A nanobody against the hydrogenase formation protein HypC

The surface covered by this nanobody lay on HypC, a hydrogenase isoenzymes formation protein from Bacteroidales. It combined strands rich in isoleucine and valine with a loop in which a tryptophan sat among acidic residues.

The target sequence was: MCLAVPGKIISIDRSIPEMTMAKVDFGGILKNICIEWVDVKQGDYILAHAGIAISVVDEKEAEETLKDLKELQKCIS

The starting nanobody was: QVQLVESGGGLVQAGGSLRLSCAASGFSAGFADMGWYRQAPGKQRELVAAINIIDMPDYADFVKGRFTISRGNAKNTVYLQMNSLSVEDTAVYYCATVKKLRRPKYDFDYWGQGTQVTVSS

Folding the sequences together gives this model.
């Protein structure tokens, strides 16, 4: 089963109308994500697909998922 | 101003099919989520199906593979193909949309007037 990694919004760039971009941290990997279809702020968590944020993730659930991923990483390293 | 217009409802015999359509206007960017809800007399409104901006569908358990949601090429139209209808599917069906997602689950801002689906035995 493929685990979806929640991304934490680090910063938001609203300079281009109708193309709001964000720097997003996916468990240590930073990516530039289009957030045009989510209403989020710095520190919020999202799931992305193909460079687009497609859902908002509850903070508690996102942090639990990231904790579980860190535990899995310890088991296989 | 966002407006939603449903069509395709009607009377059908059990085992039959209907295709519902919903056209949204008043917003040039695609809606984040579009979906169908239904409400039978005396019951709470319930989600039937939803589809996100990248065309990933989600279905209520009672659908059991009988219904298919899809989005039109312009992303402002949503369809619900309903097959193998039974009397329990009788309800008013509502189209719903949201421009931007705020919560982890479906939280729609705009609703159509509803279209009646009646399934006779």
């Amino acid at each position: 089963m493929c685990l979806a990694v929640p991304g934490k919004i680090i910063s938001i760039d609203r300079s281009i109308p109708e193309m709001t971009m964000a720097k997003v941290d996916f468990g240590g990997i930073l990516k530039n994500i289009c957030i045009e279809w989510v209403d989020v702020k710095q520190g919020d968590y999202i799931l992305a697909h193909a460079g687009i944020a497609i859902s908002v993730v509850d903070e508690k659930e996102a942090e639990e998922t990231l904790k579980d991923l860190k535990e899995l990483q310890k088991c296989i390293s | 101003q966002v407006q939603l217009v449903e069509s395709g409802g009607g009377l059908v015999q059990a085992g039959g099919s209907l295709r519902l359509s919903c056209a949204a206007s008043g917003f040039s960017a695609g809606f984040a989520d579009m979906g169908w809800y239904r409400q039978a007399p005396g019951k709470q409104r319930e989600l039937v199906a939803a589809i996100n901006i990248i065309d990933m569908p989600d279905y209520a358990d009672f659908v059991k593979g009988r219904f298919t949601i899809s989005r039109g090429n312009a992303k402002n139209t949503v369809y619900l193909q309903m097959n193998s209808l039974s009397v329990e599917d009788t309800a008013v069906y509502y189209c719903a949309t949201v421009k931007k997602l705020r919560r982890p689950k479906y939280d729609f801002d705009y609703w159509g007037q509803g279209t009646q689906v009646t399934v006779s035995s």

Residues are numbered sequentially along each chain, not by an antibody scheme. Every structure and every change in binding came from computation, and none was measured at the bench.

In the starting model, the binder's Ile54, in the CDR2 loop, rested against the target's His49 and Ile54. In CDR3, Lys100 made a salt bridge with the target's Glu36, hydrogen-bonded to its backbone, and lay along Trp37 and Val38. The binder's Leu101 formed backbone-to-backbone hydrogen bonds with the target's Trp37 and Asp39. Each mutant was made from, and compared with, the best design so far, which I call the template.

1. Binding with methionine in place of Phe31, alanine in place of Lys99 and glutamine in place of Lys100 was predicted to worsen sharply. Phe31 and Lys99 had only grazed the target's Trp37, whereas Lys100 had paired with Glu36. Neutral glutamine cannot keep that salt bridge, a plausible cause, but the mutant gave no reliable pose and the three effects could not be separated.

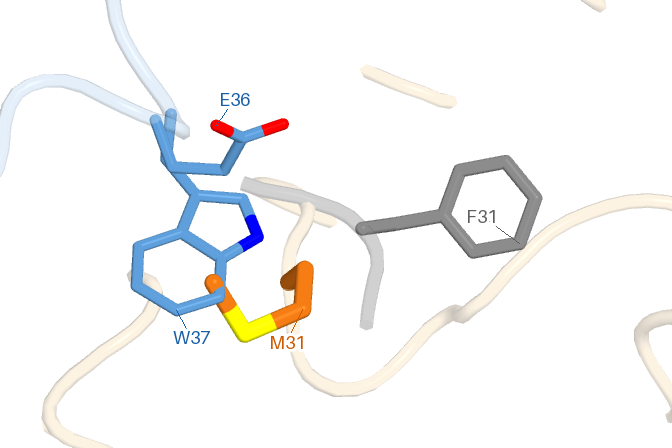
Methionine in place of Phe31 is laid onto the template's pose near the target's Glu36 and Trp37, with the old side chain gray, the new one orange and target residues blue. Dashes in these pictures mark polar contacts in a single prediction; a bond that most other predictions lack is treated as absent in the text.

2. Carrying methionine in place of Ala32, valine in place of Ile54 and tyrosine in place of Arg102, the binder formed a far weaker predicted interaction than the template did. Of these residues, only Ile54 had been closely engaged, against the target's His49 and Ile54. The shorter valine may have covered that patch less well, although no trustworthy complex emerged to show it.

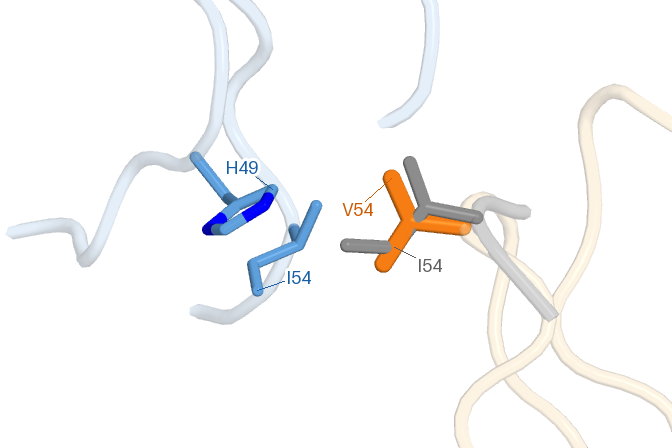
Valine in place of the binder's Ile54 is overlaid on the template's pose beside the target's His49 and Ile54.

3. Leucine in place of Ala32 made a worse binder, by prediction. Alanine had just brushed the target's Trp37, and with leucine the binder could no longer be placed with confidence. I infer that there was little room for a larger side chain beside that ring.

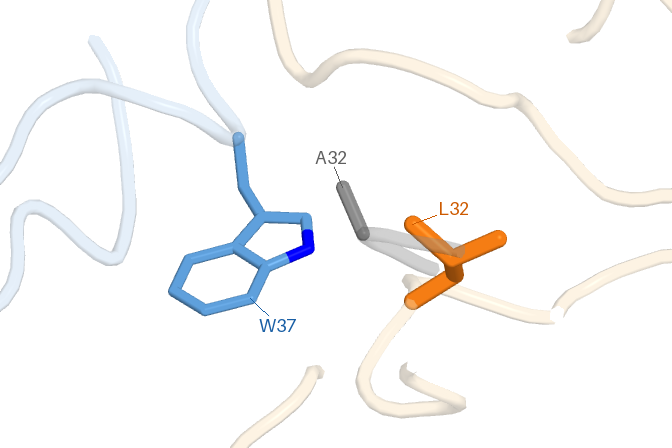
Leucine in place of Ala32 is shown with the target's Trp37.

4. For the mutant with phenylalanine in place of Leu101, the computed strength of binding shrank. Leucine had nestled against the target's Val38 and Ile54 while its backbone bonded to the target's loop. The new pose was uncertain, but a bulky, rigid ring could have held the two backbones apart.

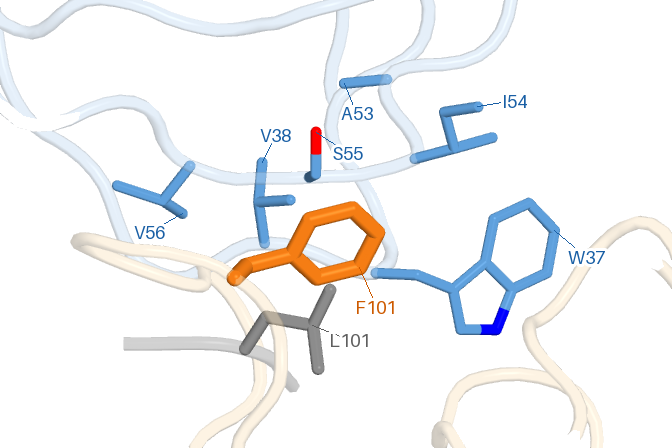
Phenylalanine in place of Leu101 is laid onto the template's pose among target residues including Trp37, Val38 and Ile54.

5. The modelled grip of the mutant with asparagine in place of Ile54, valine in place of Lys99 and histidine in place of Lys100 loosened greatly. No dependable pose remained. Asparagine brought a polar group to a position that had met the target's His49 and Ile54, and histidine, mostly uncharged, is a poor substitute for lysine opposite Glu36. Either might have contributed.

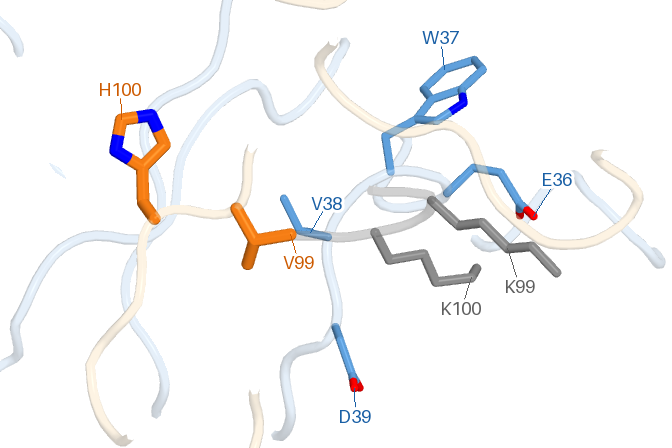
Histidine in place of Lys100 and valine in place of Lys99 are overlaid on the template's pose along the target's Glu36 to Asp39.

6. Introducing leucine in place of Gly30, valine in place of Ile53 and lysine in place of Met56 lowered the predicted affinity steeply. Gly30 had made only glancing contact with the target's Trp37, as had the other two with the target's Ile54. Such light contacts did not explain the loss, and the mutant had no convincing pose to inspect.

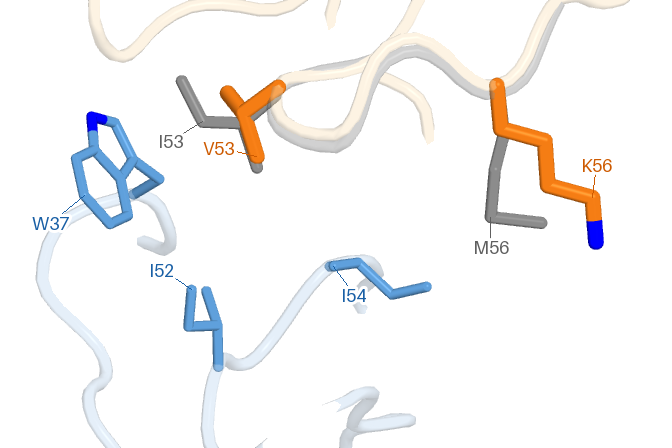
Valine in place of Ile53 and lysine in place of Met56 are laid onto the template's pose near the target's Trp37, Ile52 and Ile54.

7. With isoleucine in place of Gly30, predicted binding held about level. Glycine had scarcely reached the target's Trp37, whereas isoleucine settled against it. That added hydrophobic contact brought no clear advantage here, so the starting design remained the template.

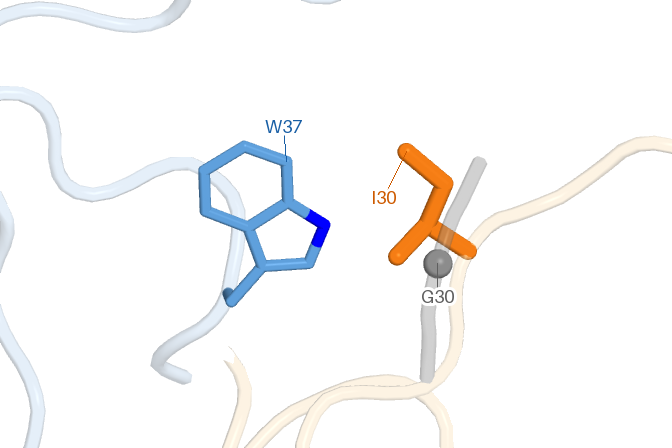
Isoleucine in place of Gly30 is shown beside the target's Trp37.

8. Carrying valine in place of Lys99, tryptophan in place of Arg102 and glutamate in place of Pro104, the nanobody was expected to bind far more weakly than the template. Lys99 had skimmed the target's Trp37, and Arg102 its Asp39 and Val56, while Pro104 had no lasting contact. No clear pose was found. Removing two positive charges and adding a negative one may have suited this acidic target poorly, or losing proline may have reshaped CDR3.

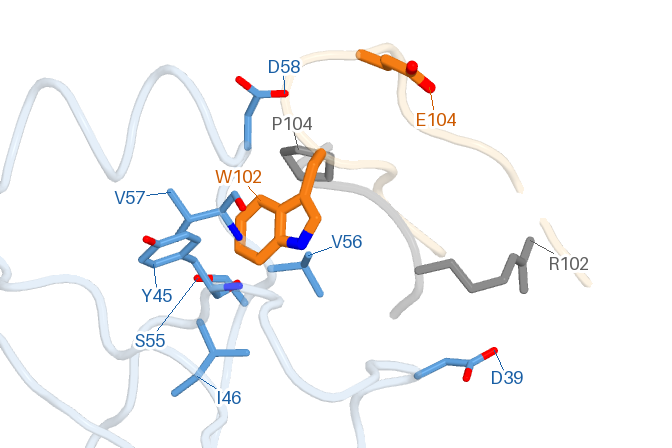
Tryptophan in place of Arg102 and glutamate in place of Pro104 are overlaid on the template's pose near target residues including Asp39, Val56 and Asp58.

9. Aspartate in place of Ile54 gave a far worse predicted binder. The contact with the target's His49 and Ile54 gave way to an uncertain pose. Because this substitution came alone, it showed that the position mattered, probably because burying a charge against a largely nonpolar patch means stripping away its water with little in return.

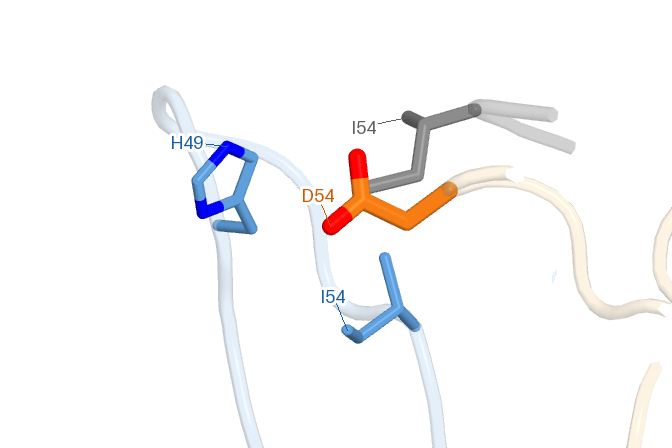
Aspartate in place of the binder's Ile54 is shown with the target's His49 and Ile54.

10. For the mutant with leucine in place of Ala32, tyrosine in place of Arg102 and tryptophan in place of Arg103, the predicted strength of binding fell a long way. Both arginines had lightly touched the target's Val56, and no credible pose survived. Leucine at 32 had already been unfavorable alone, and exchanging two positive charges for large rings may have deepened the loss.

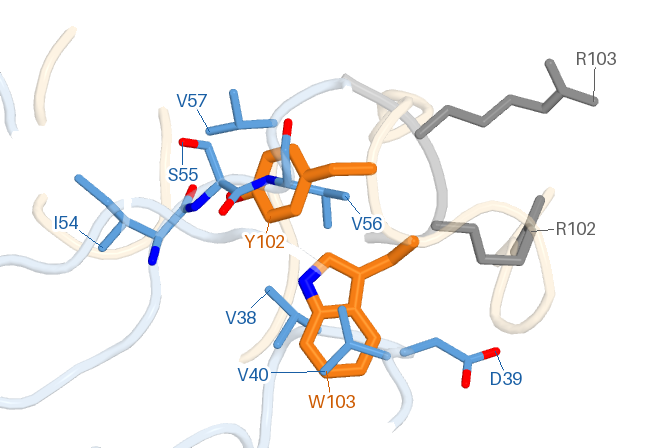
Tryptophan in place of Arg103 and tyrosine in place of Arg102 are laid onto the template's pose near target residues including Asp39, Val56 and Val57.

11. With methionine in place of Ala32, glutamine in place of Ile53 and leucine in place of Lys100, the computed grip on the target slackened severely. The binder could not be positioned reliably. Leucine could offer the target's Glu36 no salt bridge, methionine added bulk near its Trp37, and glutamine added polarity near its Ile54, so any of the three could have been responsible.

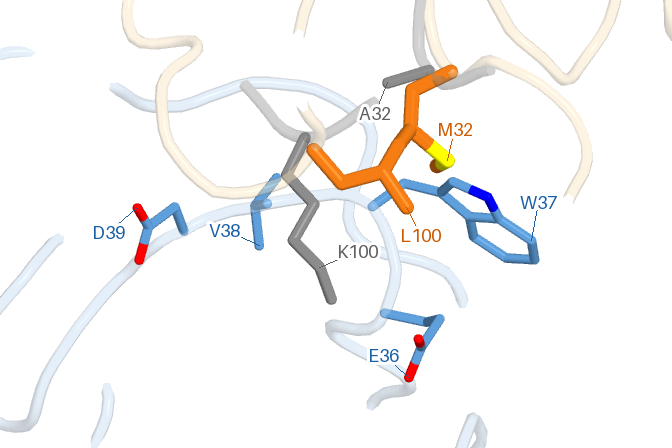
Leucine in place of Lys100 and methionine in place of Ala32 are overlaid on the template's pose beside the target's Glu36 to Asp39.

12. Introducing alanine in place of Leu101 raised the predicted affinity, and this mutant became the template. Alanine gave up leucine's contacts with the target's Val38 and Ile54 but kept the backbone hydrogen bonds to Trp37 and Asp39, and the binder's Lys100 now also lay against Asp39. Together with the phenylalanine result, this suggested that a small side chain let the two loops fit more comfortably.

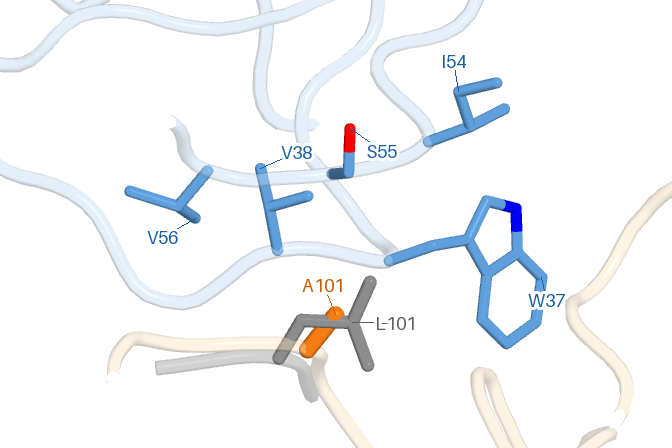
Alanine in place of Leu101 is shown among target residues including Trp37, Val38 and Ile54.

13. Binding with isoleucine in place of Asn52 worsened greatly in the prediction. Asparagine had been at the very edge of contact with the target's Ile54, and the mutant had no well-defined pose. The contacts did not account for this, though asparagine's polar group may have helped to shape CDR2.

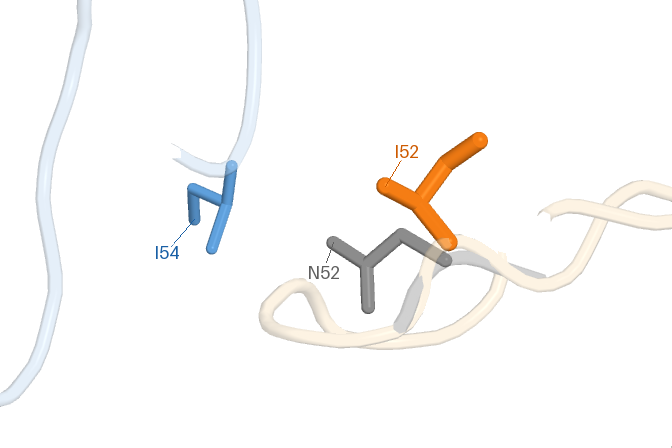
Isoleucine in place of Asn52 is laid onto the template's pose beside the target's Ile54.

14. Carrying isoleucine in place of Gly30, now alongside Ala101, the binder formed a stronger predicted interaction than the template, and the substitution was kept. As before, isoleucine turned a marginal contact with the target's Trp37 into a close one. Only position 101 distinguished this from the seventh mutant, so alanine there may have seated the binder in a way that made the contact useful.

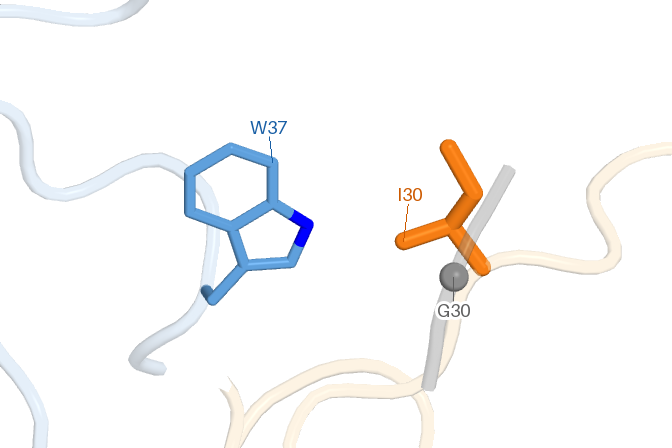
Isoleucine in place of Gly30 is shown with the target's Trp37.

15. Phenylalanine in place of Lys100 yielded a much worse binder in the model. The ring still lay along the target's Glu36 to Asp39, but the salt bridge and hydrogen bond to Glu36 vanished, as did the backbone bond from the binder's Ala101 to Asp39. A new salt bridge from Arg103 to the target's Glu61 did not compensate. Lysine's value therefore seemed to lie in its charged tip.

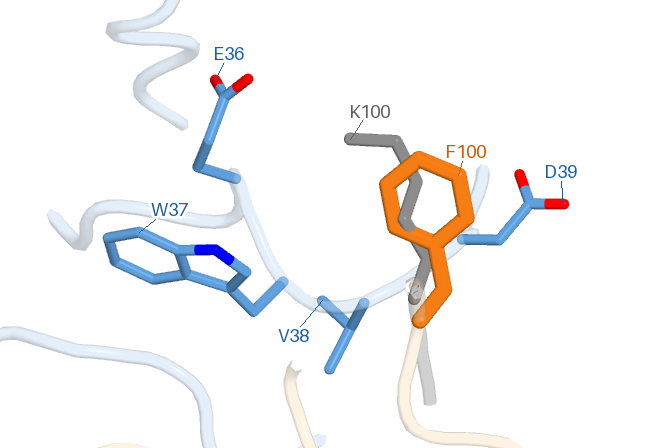
Phenylalanine in place of Lys100 is shown with the target's Glu36, Trp37, Val38 and Asp39.

16. For the mutant with glycine in place of Ala29, glutamate in place of Asp33 and tyrosine in place of Arg103, the predicted strength of binding grew, and all three were kept. Positions 29 and 33 had no persistent target contact before or after. Tyrosine lay against the target's Val56, Val57 and Asp58, as arginine had in the template, but without the salt bridge to Asp58. Elsewhere, Ile30 traded its packing against the target's Trp37 for a backbone hydrogen bond, and Ile53 closed onto the target's Ile54. The interface seemed to have resettled, and no single substitution could take the credit.

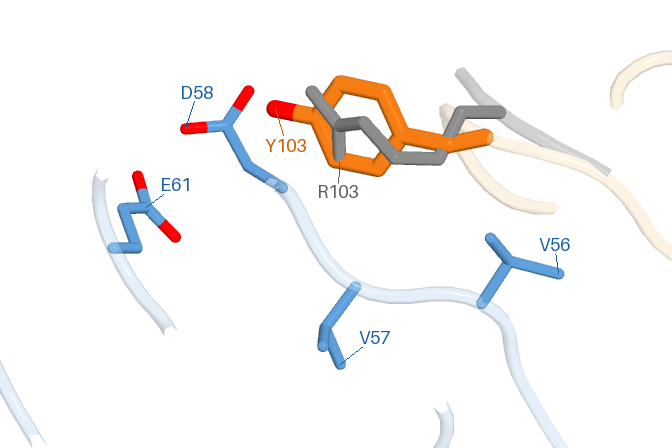
Tyrosine in place of Arg103 is shown with the target's Val56, Val57, Asp58 and Glu61.

That last mutant was the best of the series, with a confidently modelled interface and far better predicted binding than the start. It carried Gly29, Ile30, Glu33, Ala101 and Tyr103.

Its sequence was: QVQLVESGGGLVQAGGSLRLSCAASGFSGIFAEMGWYRQAPGKQRELVAAINIIDMPDYADFVKGRFTISRGNAKNTVYLQMNSLSVEDTAVYYCATVKKARYPKYDFDYWGQGTQVTVSS

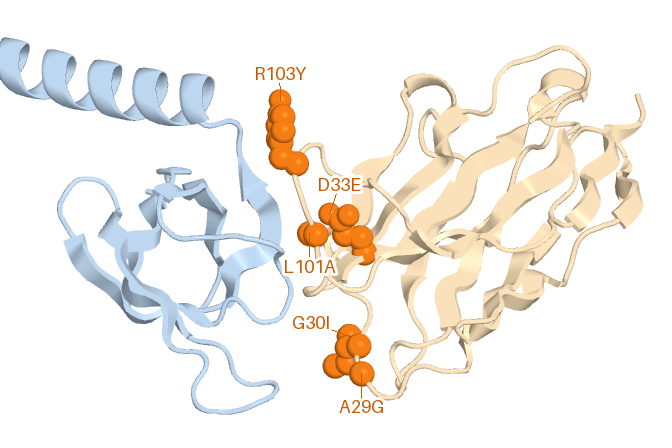
The whole final complex is shown with the target pale blue, the binder pale orange and the side chains that differ from the start as orange spheres.

So what did this target want from a binder? Along its loop from Glu36 to Asp39, the predictions favored lysine at binder position 100, to pair with the glutamate, and a small residue, alanine, at 101, where the backbone did the bonding. Around the target's Trp37, they favored alanine at 32 and, once Ala101 was present, isoleucine at 30. On the strands, the preferred design set its hydrophobic Ile53 and Ile54 against the target's Ile54, and Tyr103 against the target's Val56 to Asp58, although binder positions 53 and 103 were never varied alone. The predictions argued against extra bulk at 32, an aromatic ring at 101, a negative charge at 54, isoleucine in place of Asn52, and giving up the positive charge at 100.